# Designing a nanobody against ribosomal protein eL31

The target is archaeal large ribosomal subunit protein eL31.

Target sequence: MERVYTVPLGRAWNAQGYRRSEKAMTLLKEFTKRHMKPTEIVIDTAVNEAIWARGIYKPPRKIRVKMTRDGEGVVTVTMAEGEG

Starting nanobody, numbered sequentially rather than by an antibody scheme: QVQLVESGGGLVQAGGSLRLSCAASGFTVSTSFMGWYRQAPGKQRELVAAILSSGGTFYGDSVKGRFTISRGNAKNTVYLQMNSLSVEDTAVYYCARQKYRFGVDDYFEKNFYWGQGTQVTVSS

Every structure and binding outcome here is computed, not measured.

## CDR3 and the target helix

Design 1 makes the substitution Asn111→Ile in the binder's CDR3, where asparagine hydrogen-bonds to target Lys29. True or false: it is predicted to outperform the starting sequence, our first baseline.

Result: False, it is predicted to underperform. No reliable pose emerges, plausibly because isoleucine's hydrocarbon side chain cannot accept a hydrogen bond from lysine.

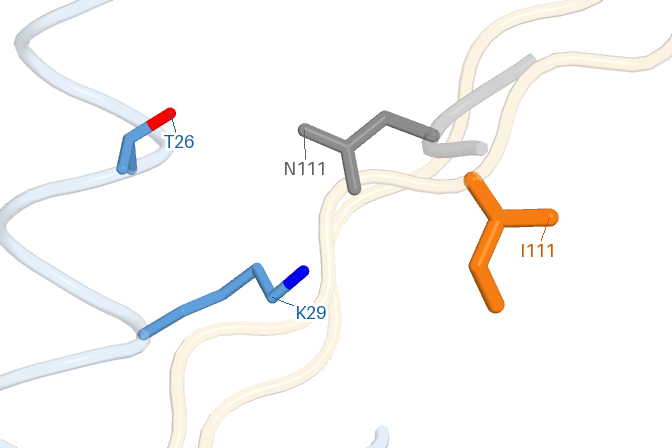
Asn111→Ile, laid onto the earlier pose near target Thr26 and Lys29, with the old side chain gray, the new one orange and target residues blue. These views use one predicted model apiece and draw its polar contacts as dashes; the discussion ignores those that don't recur across predictions.

Design 2 combines Tyr59→Phe in CDR2 with Phe108→Leu in CDR3. The tyrosine grazes target Ile56 and Tyr57, while Phe108 rests against target Glu22. Is modelled binding more or less avid afterward?

Result: Apparently neither, so the baseline stays. Phe59 grazes target Ile56, Leu108 brushes target Thr26 and Glu30, and binder Val104 leaves target Pro38. Neither the hydroxyl at 59 nor the ring at 108 seems essential.

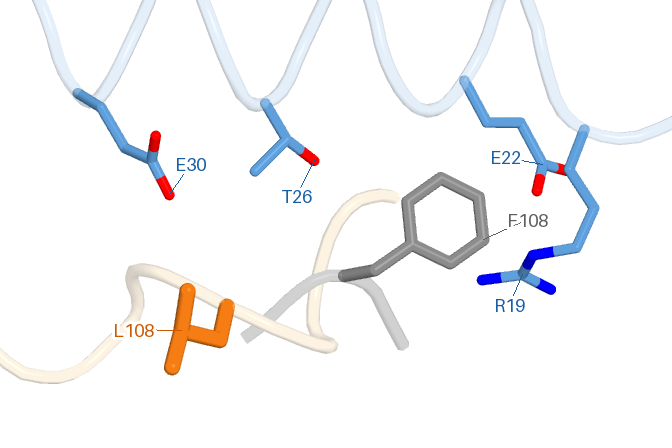
Phe108→Leu with target Arg19, Glu22, Thr26 and Glu30.

## CDR1 and target Trp52

Design 3 tries Phe33→Trp in CDR1, where phenylalanine lies against target Trp52. Can it out-bind the baseline?

Result: Yes, it is predicted to, and it becomes the baseline. Trp33 meets the same partner, and its larger ring probably covers more of the target's tryptophan.

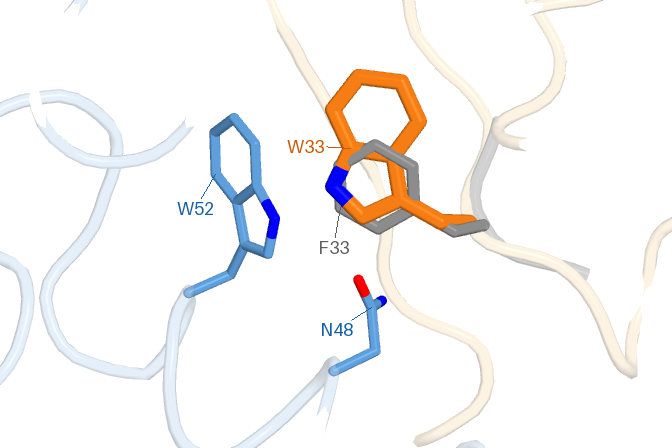
Phe33→Trp with target Asn48 and Trp52.

Design 4 replaces that ring on target Trp52 through Trp33→Lys. If you were considering ordering it, would you expect better or worse binding?

Result: Worse; predicted binding drops, and the binder's placement becomes uncertain. A flexible, charged chain probably replaces a broad aromatic face poorly.

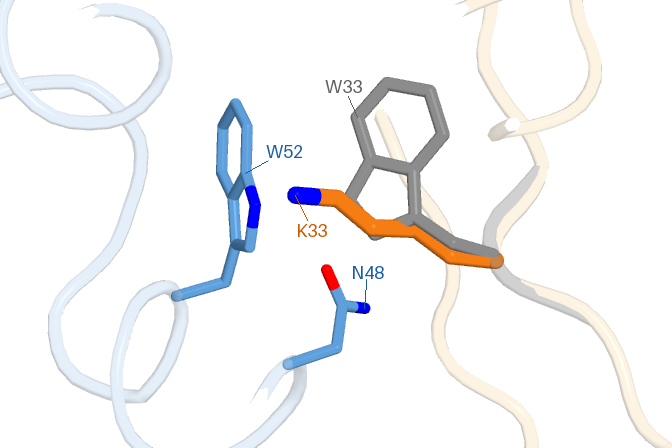
Trp33→Lys, laid onto the earlier pose near target Asn48 and Trp52.

Design 5, Trp33→Leu, swaps the same ring for an aliphatic side chain. Should we expect an improvement?

Result: No, expect a decline. No dependable pose is found, and Trp33 stays. Hydrophobicity alone appears insufficient opposite target Trp52.

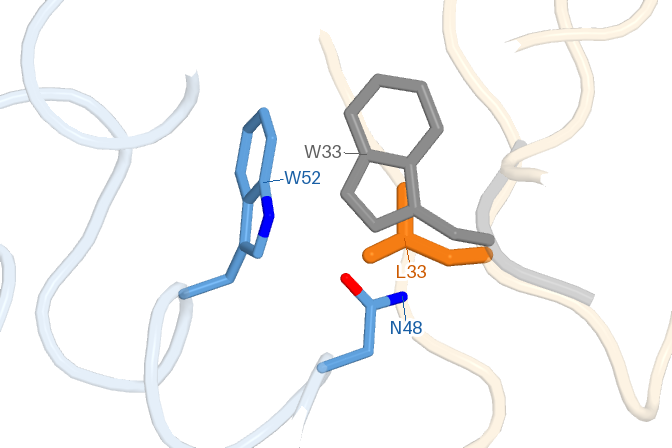
Trp33→Leu with target Asn48 and Trp52.

## CDR3 along the target strand

Design 6 introduces Val104→His, where valine contacts target loop residues Pro38 and Thr39. True or false: it would outperform the baseline.

Result: False, the two are predicted to tie, and valine stays. Histidine only skims target Lys33 and Thr39, suggesting that close packing here is dispensable.

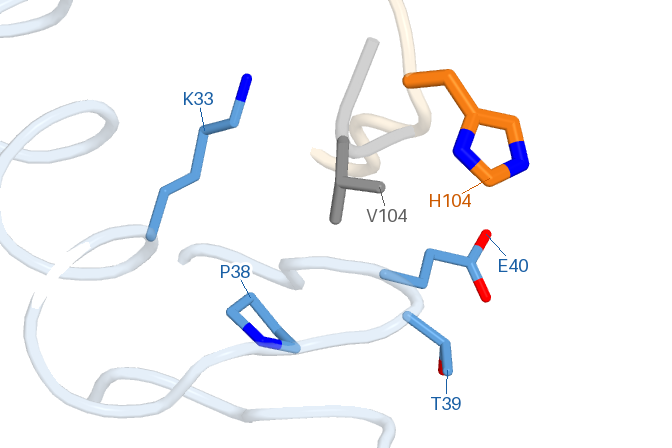
Val104→His with target Lys33, Pro38, Thr39 and Glu40.

Design 7 makes Phe102→Pro. The phenylalanine nestles against target Lys29 and Ile43, and its backbone hydrogen-bonds to that of target Ile41. Does the binder now hold on more or less avidly?

Result: Far less avidly in the prediction, with no settled pose. Proline lacks both the aromatic ring and a backbone NH, so it may disrupt packing and strand pairing together.

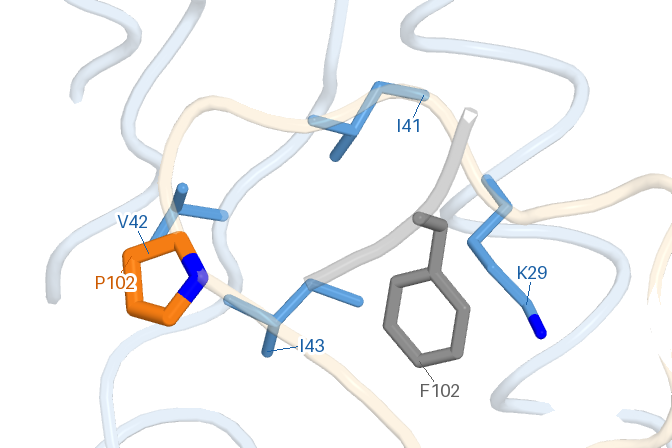
Phe102→Pro, laid onto the earlier pose near target Lys29, Ile41, Val42 and Ile43.

Design 8 pairs Trp33→Ile with Tyr100→Met. Trp33 contacts target Trp52, while Tyr100 touches target Asn48 and shares a backbone hydrogen bond with target Ile43. Can this pair out-bind the baseline?

Result: No, its predicted binding falls short. Ile33 meets target Asn48 and Glu49 instead of Trp52. Met100 keeps the backbone bond but lies against target Asp44 and Thr45, and binder Ser54 loses its hydrogen bond to target Glu49. Lost aromatic packing may matter, though this design cannot apportion the cost.

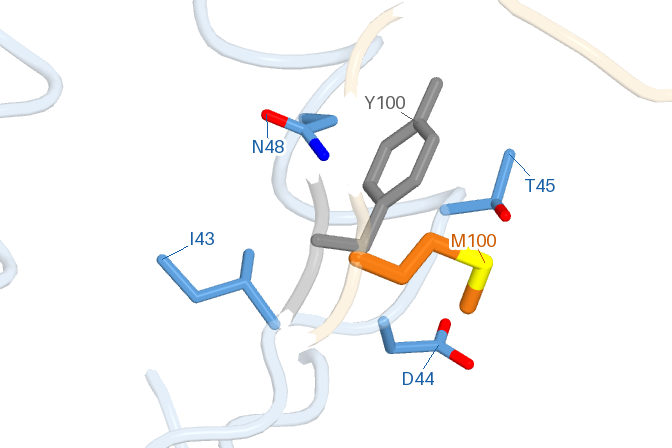
Tyr100→Met with target Ile43, Asp44, Thr45 and Asn48.

## CDR3 and CDR2 against the helices

Design 9 makes Phe108→Glu, where the baseline's phenylalanine has no consistent target contact. Before ordering it, would you expect better or worse binding?

Result: Better; predicted binding improves, making this the baseline. Glu108 only brushes target Thr26 and Lys29, but other binder residues gain: Tyr100 contacts target Thr45, Asn111 hydrogen-bonds to target Thr26, and Phe112 meets target Glu22. Binder Val104 loses target Pro38. The negative charge may complement the nearby lysine and help the loop settle.

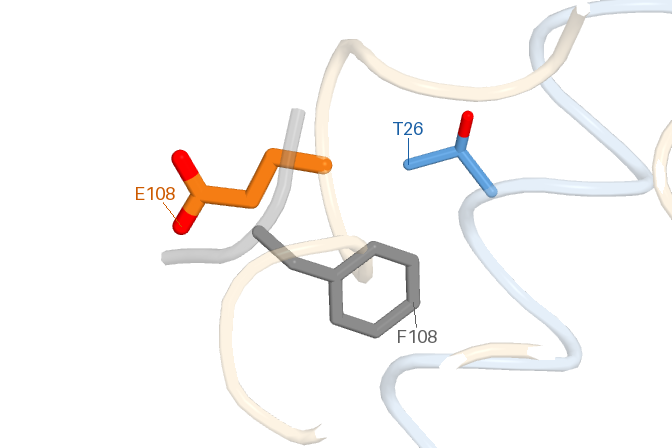
Phe108→Glu near target Thr26, with the old binder laid onto the new pose.

Design 10, Glu108→Asp, shortens the side chain that brushes target Thr26 and Lys29. Should we expect the binder to improve?

Result: No, expect a steep decline, with no trustworthy pose. Since the charge is unchanged, glutamate's reach or backbone preferences probably matter.

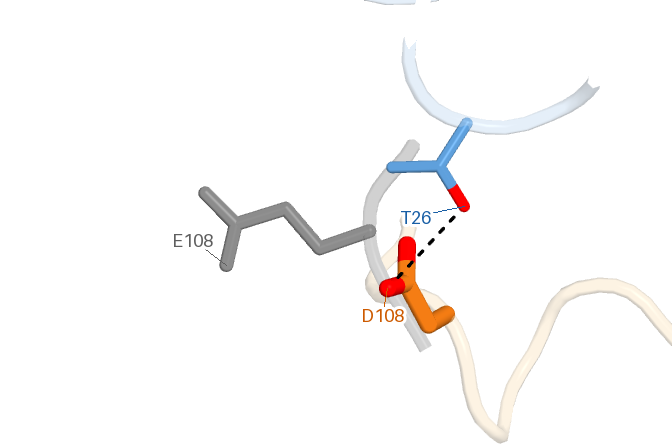
Glu108→Asp with target Thr26.

Design 11 combines Ser53→Ile in CDR2 with Tyr107→Val in CDR3. The serine hydrogen-bonds to target Glu49 through both backbone and side chain. The tyrosine leans on target Lys33, and its backbone bonds to target Lys29. True or false: the pair would outperform the baseline.

Result: True, as predicted, and both substitutions enter the baseline. Ile53 keeps the backbone bond and rests against target Thr45 and Glu49, while Val107 lies along target Lys29. New nonpolar packing may outweigh the lost hydrogen bonds, but neither substitution can be credited separately.

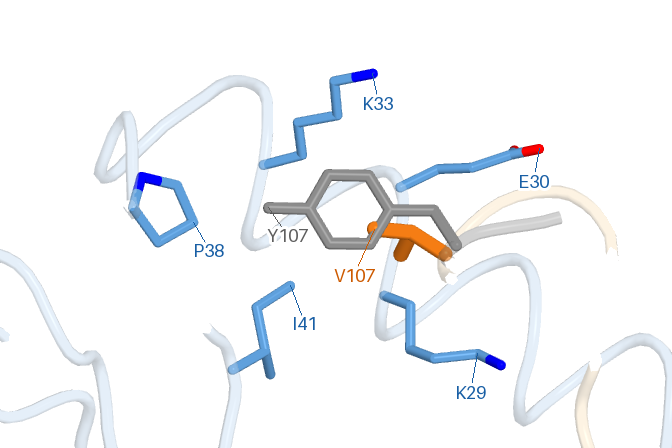
Tyr107→Val with target Lys29, Glu30, Lys33, Pro38 and Ile41.

Design 12 makes Leu52→Ile and Phe58→Met in CDR2. The leucine contacts target Glu49 and Trp52, and the phenylalanine covers target Ala53, Arg54 and Gly55. Is binding more or less avid afterward?

Result: Far less avid, the prediction suggests, and the pose is unresolved. Branching nearer the backbone at 52, losing the flat ring at 58, or both could spoil the fit.

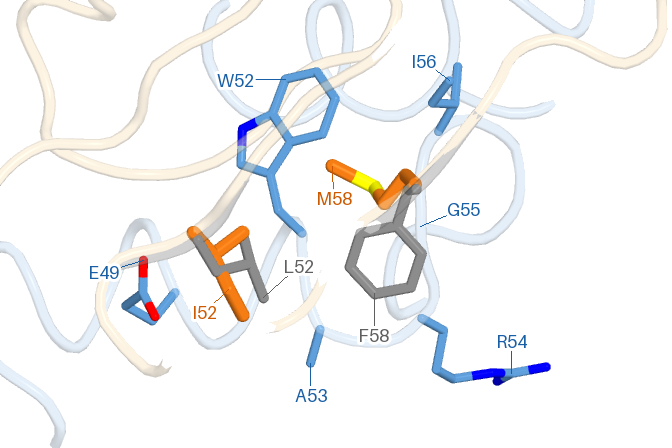
Leu52→Ile and Phe58→Met, laid onto the earlier pose near target Glu49 and Trp52 through Ile56.

## Around target Trp52 and Thr39

Design 13 makes Trp33→Ile alone, replacing the ring that contacts target Trp52. Can it out-bind the current baseline?

Result: No, it is predicted to fall far short and has no reliable placement. As with leucine, a smaller aliphatic group seems unable to stand in for the ring.

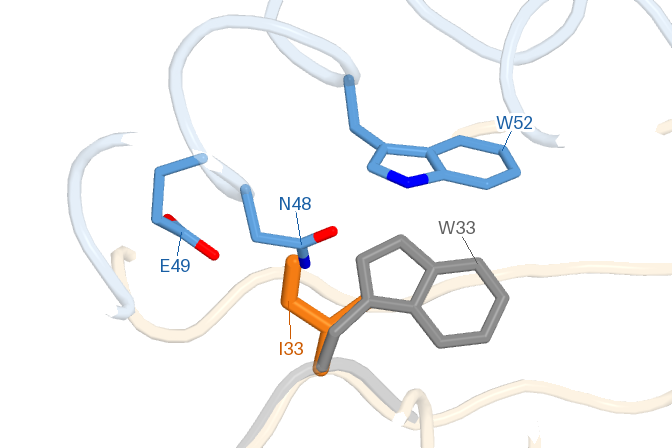
Trp33→Ile, laid onto the earlier pose near target Asn48, Glu49 and Trp52.

Design 14 tries Val104→Leu, where valine now touches target Lys33 and Thr39. If you ordered it, would you expect better or worse binding?

Result: Much worse; predicted binding drops sharply. Leucine keeps those contacts and adds target Pro38, while binder framework residue Gln44 loses its hydrogen bond to target Arg19. The local contacts do not explain so large a drop.

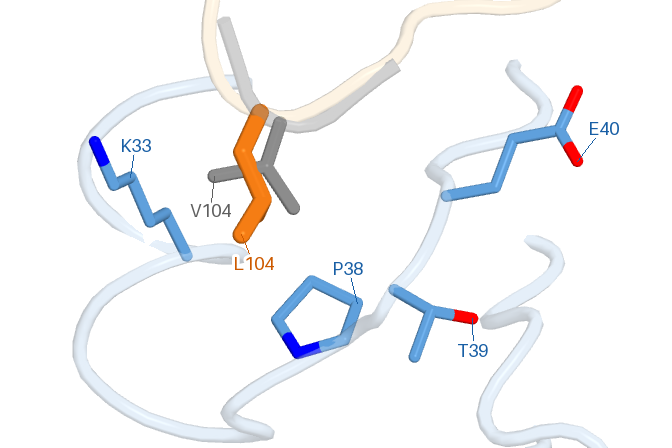
Val104→Leu with target Lys33, Pro38, Thr39 and Glu40.

Design 15 combines Trp33→Phe with Phe112→Val, whose old side chains contact target Trp52 and Glu22, respectively. Should we expect an improvement?

Result: No, expect a large decline, with the pose left uncertain. Reversing the gain of design 3 probably contributes, while the effect of Val112 is not isolated.

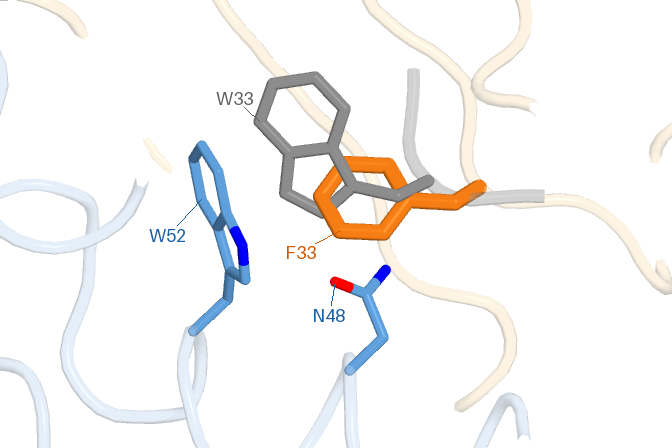
Trp33→Phe with target Asn48 and Trp52.

Design 16 makes Leu52→Asn, where leucine sits against target Glu49 and Trp52. True or false: it would outperform the baseline.

Result: False, it is predicted to underperform badly, and no convincing pose emerges. A polar amide probably suits this patch beside the target's tryptophan less well than leucine does.

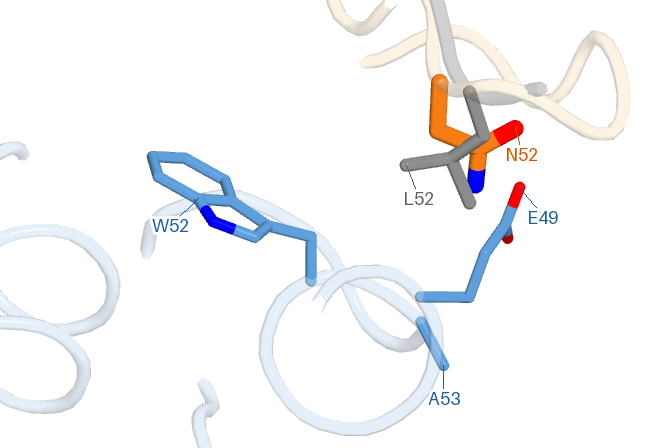
Leu52→Asn with target Glu49, Trp52 and Ala53.

## The whole interface

The best is design 11, which carries Phe33→Trp, Ser53→Ile, Tyr107→Val and Phe108→Glu. It is predicted to bind far better than the start, with a confidently modelled interface.

Final sequence: QVQLVESGGGLVQAGGSLRLSCAASGFTVSTSWMGWYRQAPGKQRELVAAILISGGTFYGDSVKGRFTISRGNAKNTVYLQMNSLSVEDTAVYYCARQKYRFGVDDVEEKNFYWGQGTQVTVSS

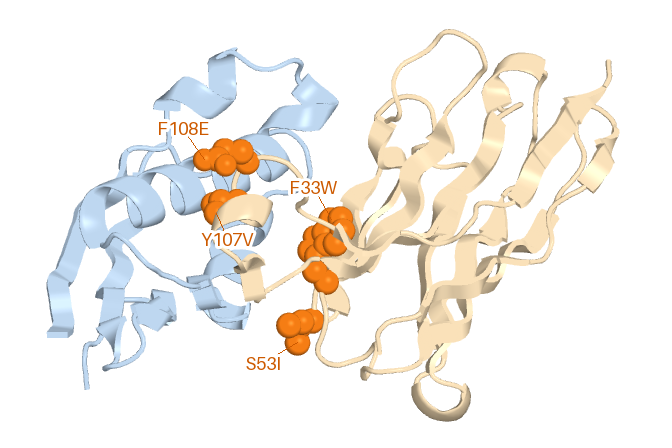
The final complex, with the target pale blue, the binder pale orange and side chains that differ from the start as orange spheres.

Around target Trp52, the predictions favor a large aromatic at binder position 33, with tryptophan the best tried, alongside binder Leu52 and Phe58. Along the target strand, they favor backbone pairing through binder Tyr100 and Phe102. Near target Thr26 and Lys29, they favor a hydrogen-bonding asparagine at binder position 111 and glutamate at 108. The binder's nonpolar Ile53 and Val107 are favored as a pair.

The predictions argue against lysine or aliphatic residues at binder position 33, asparagine at 52, proline at 102 and isoleucine at 111. They also caution against trusting chemical similarity: aspartate cannot replace Glu108, and leucine at 104 fares far worse than valine, although histidine ties on an earlier baseline.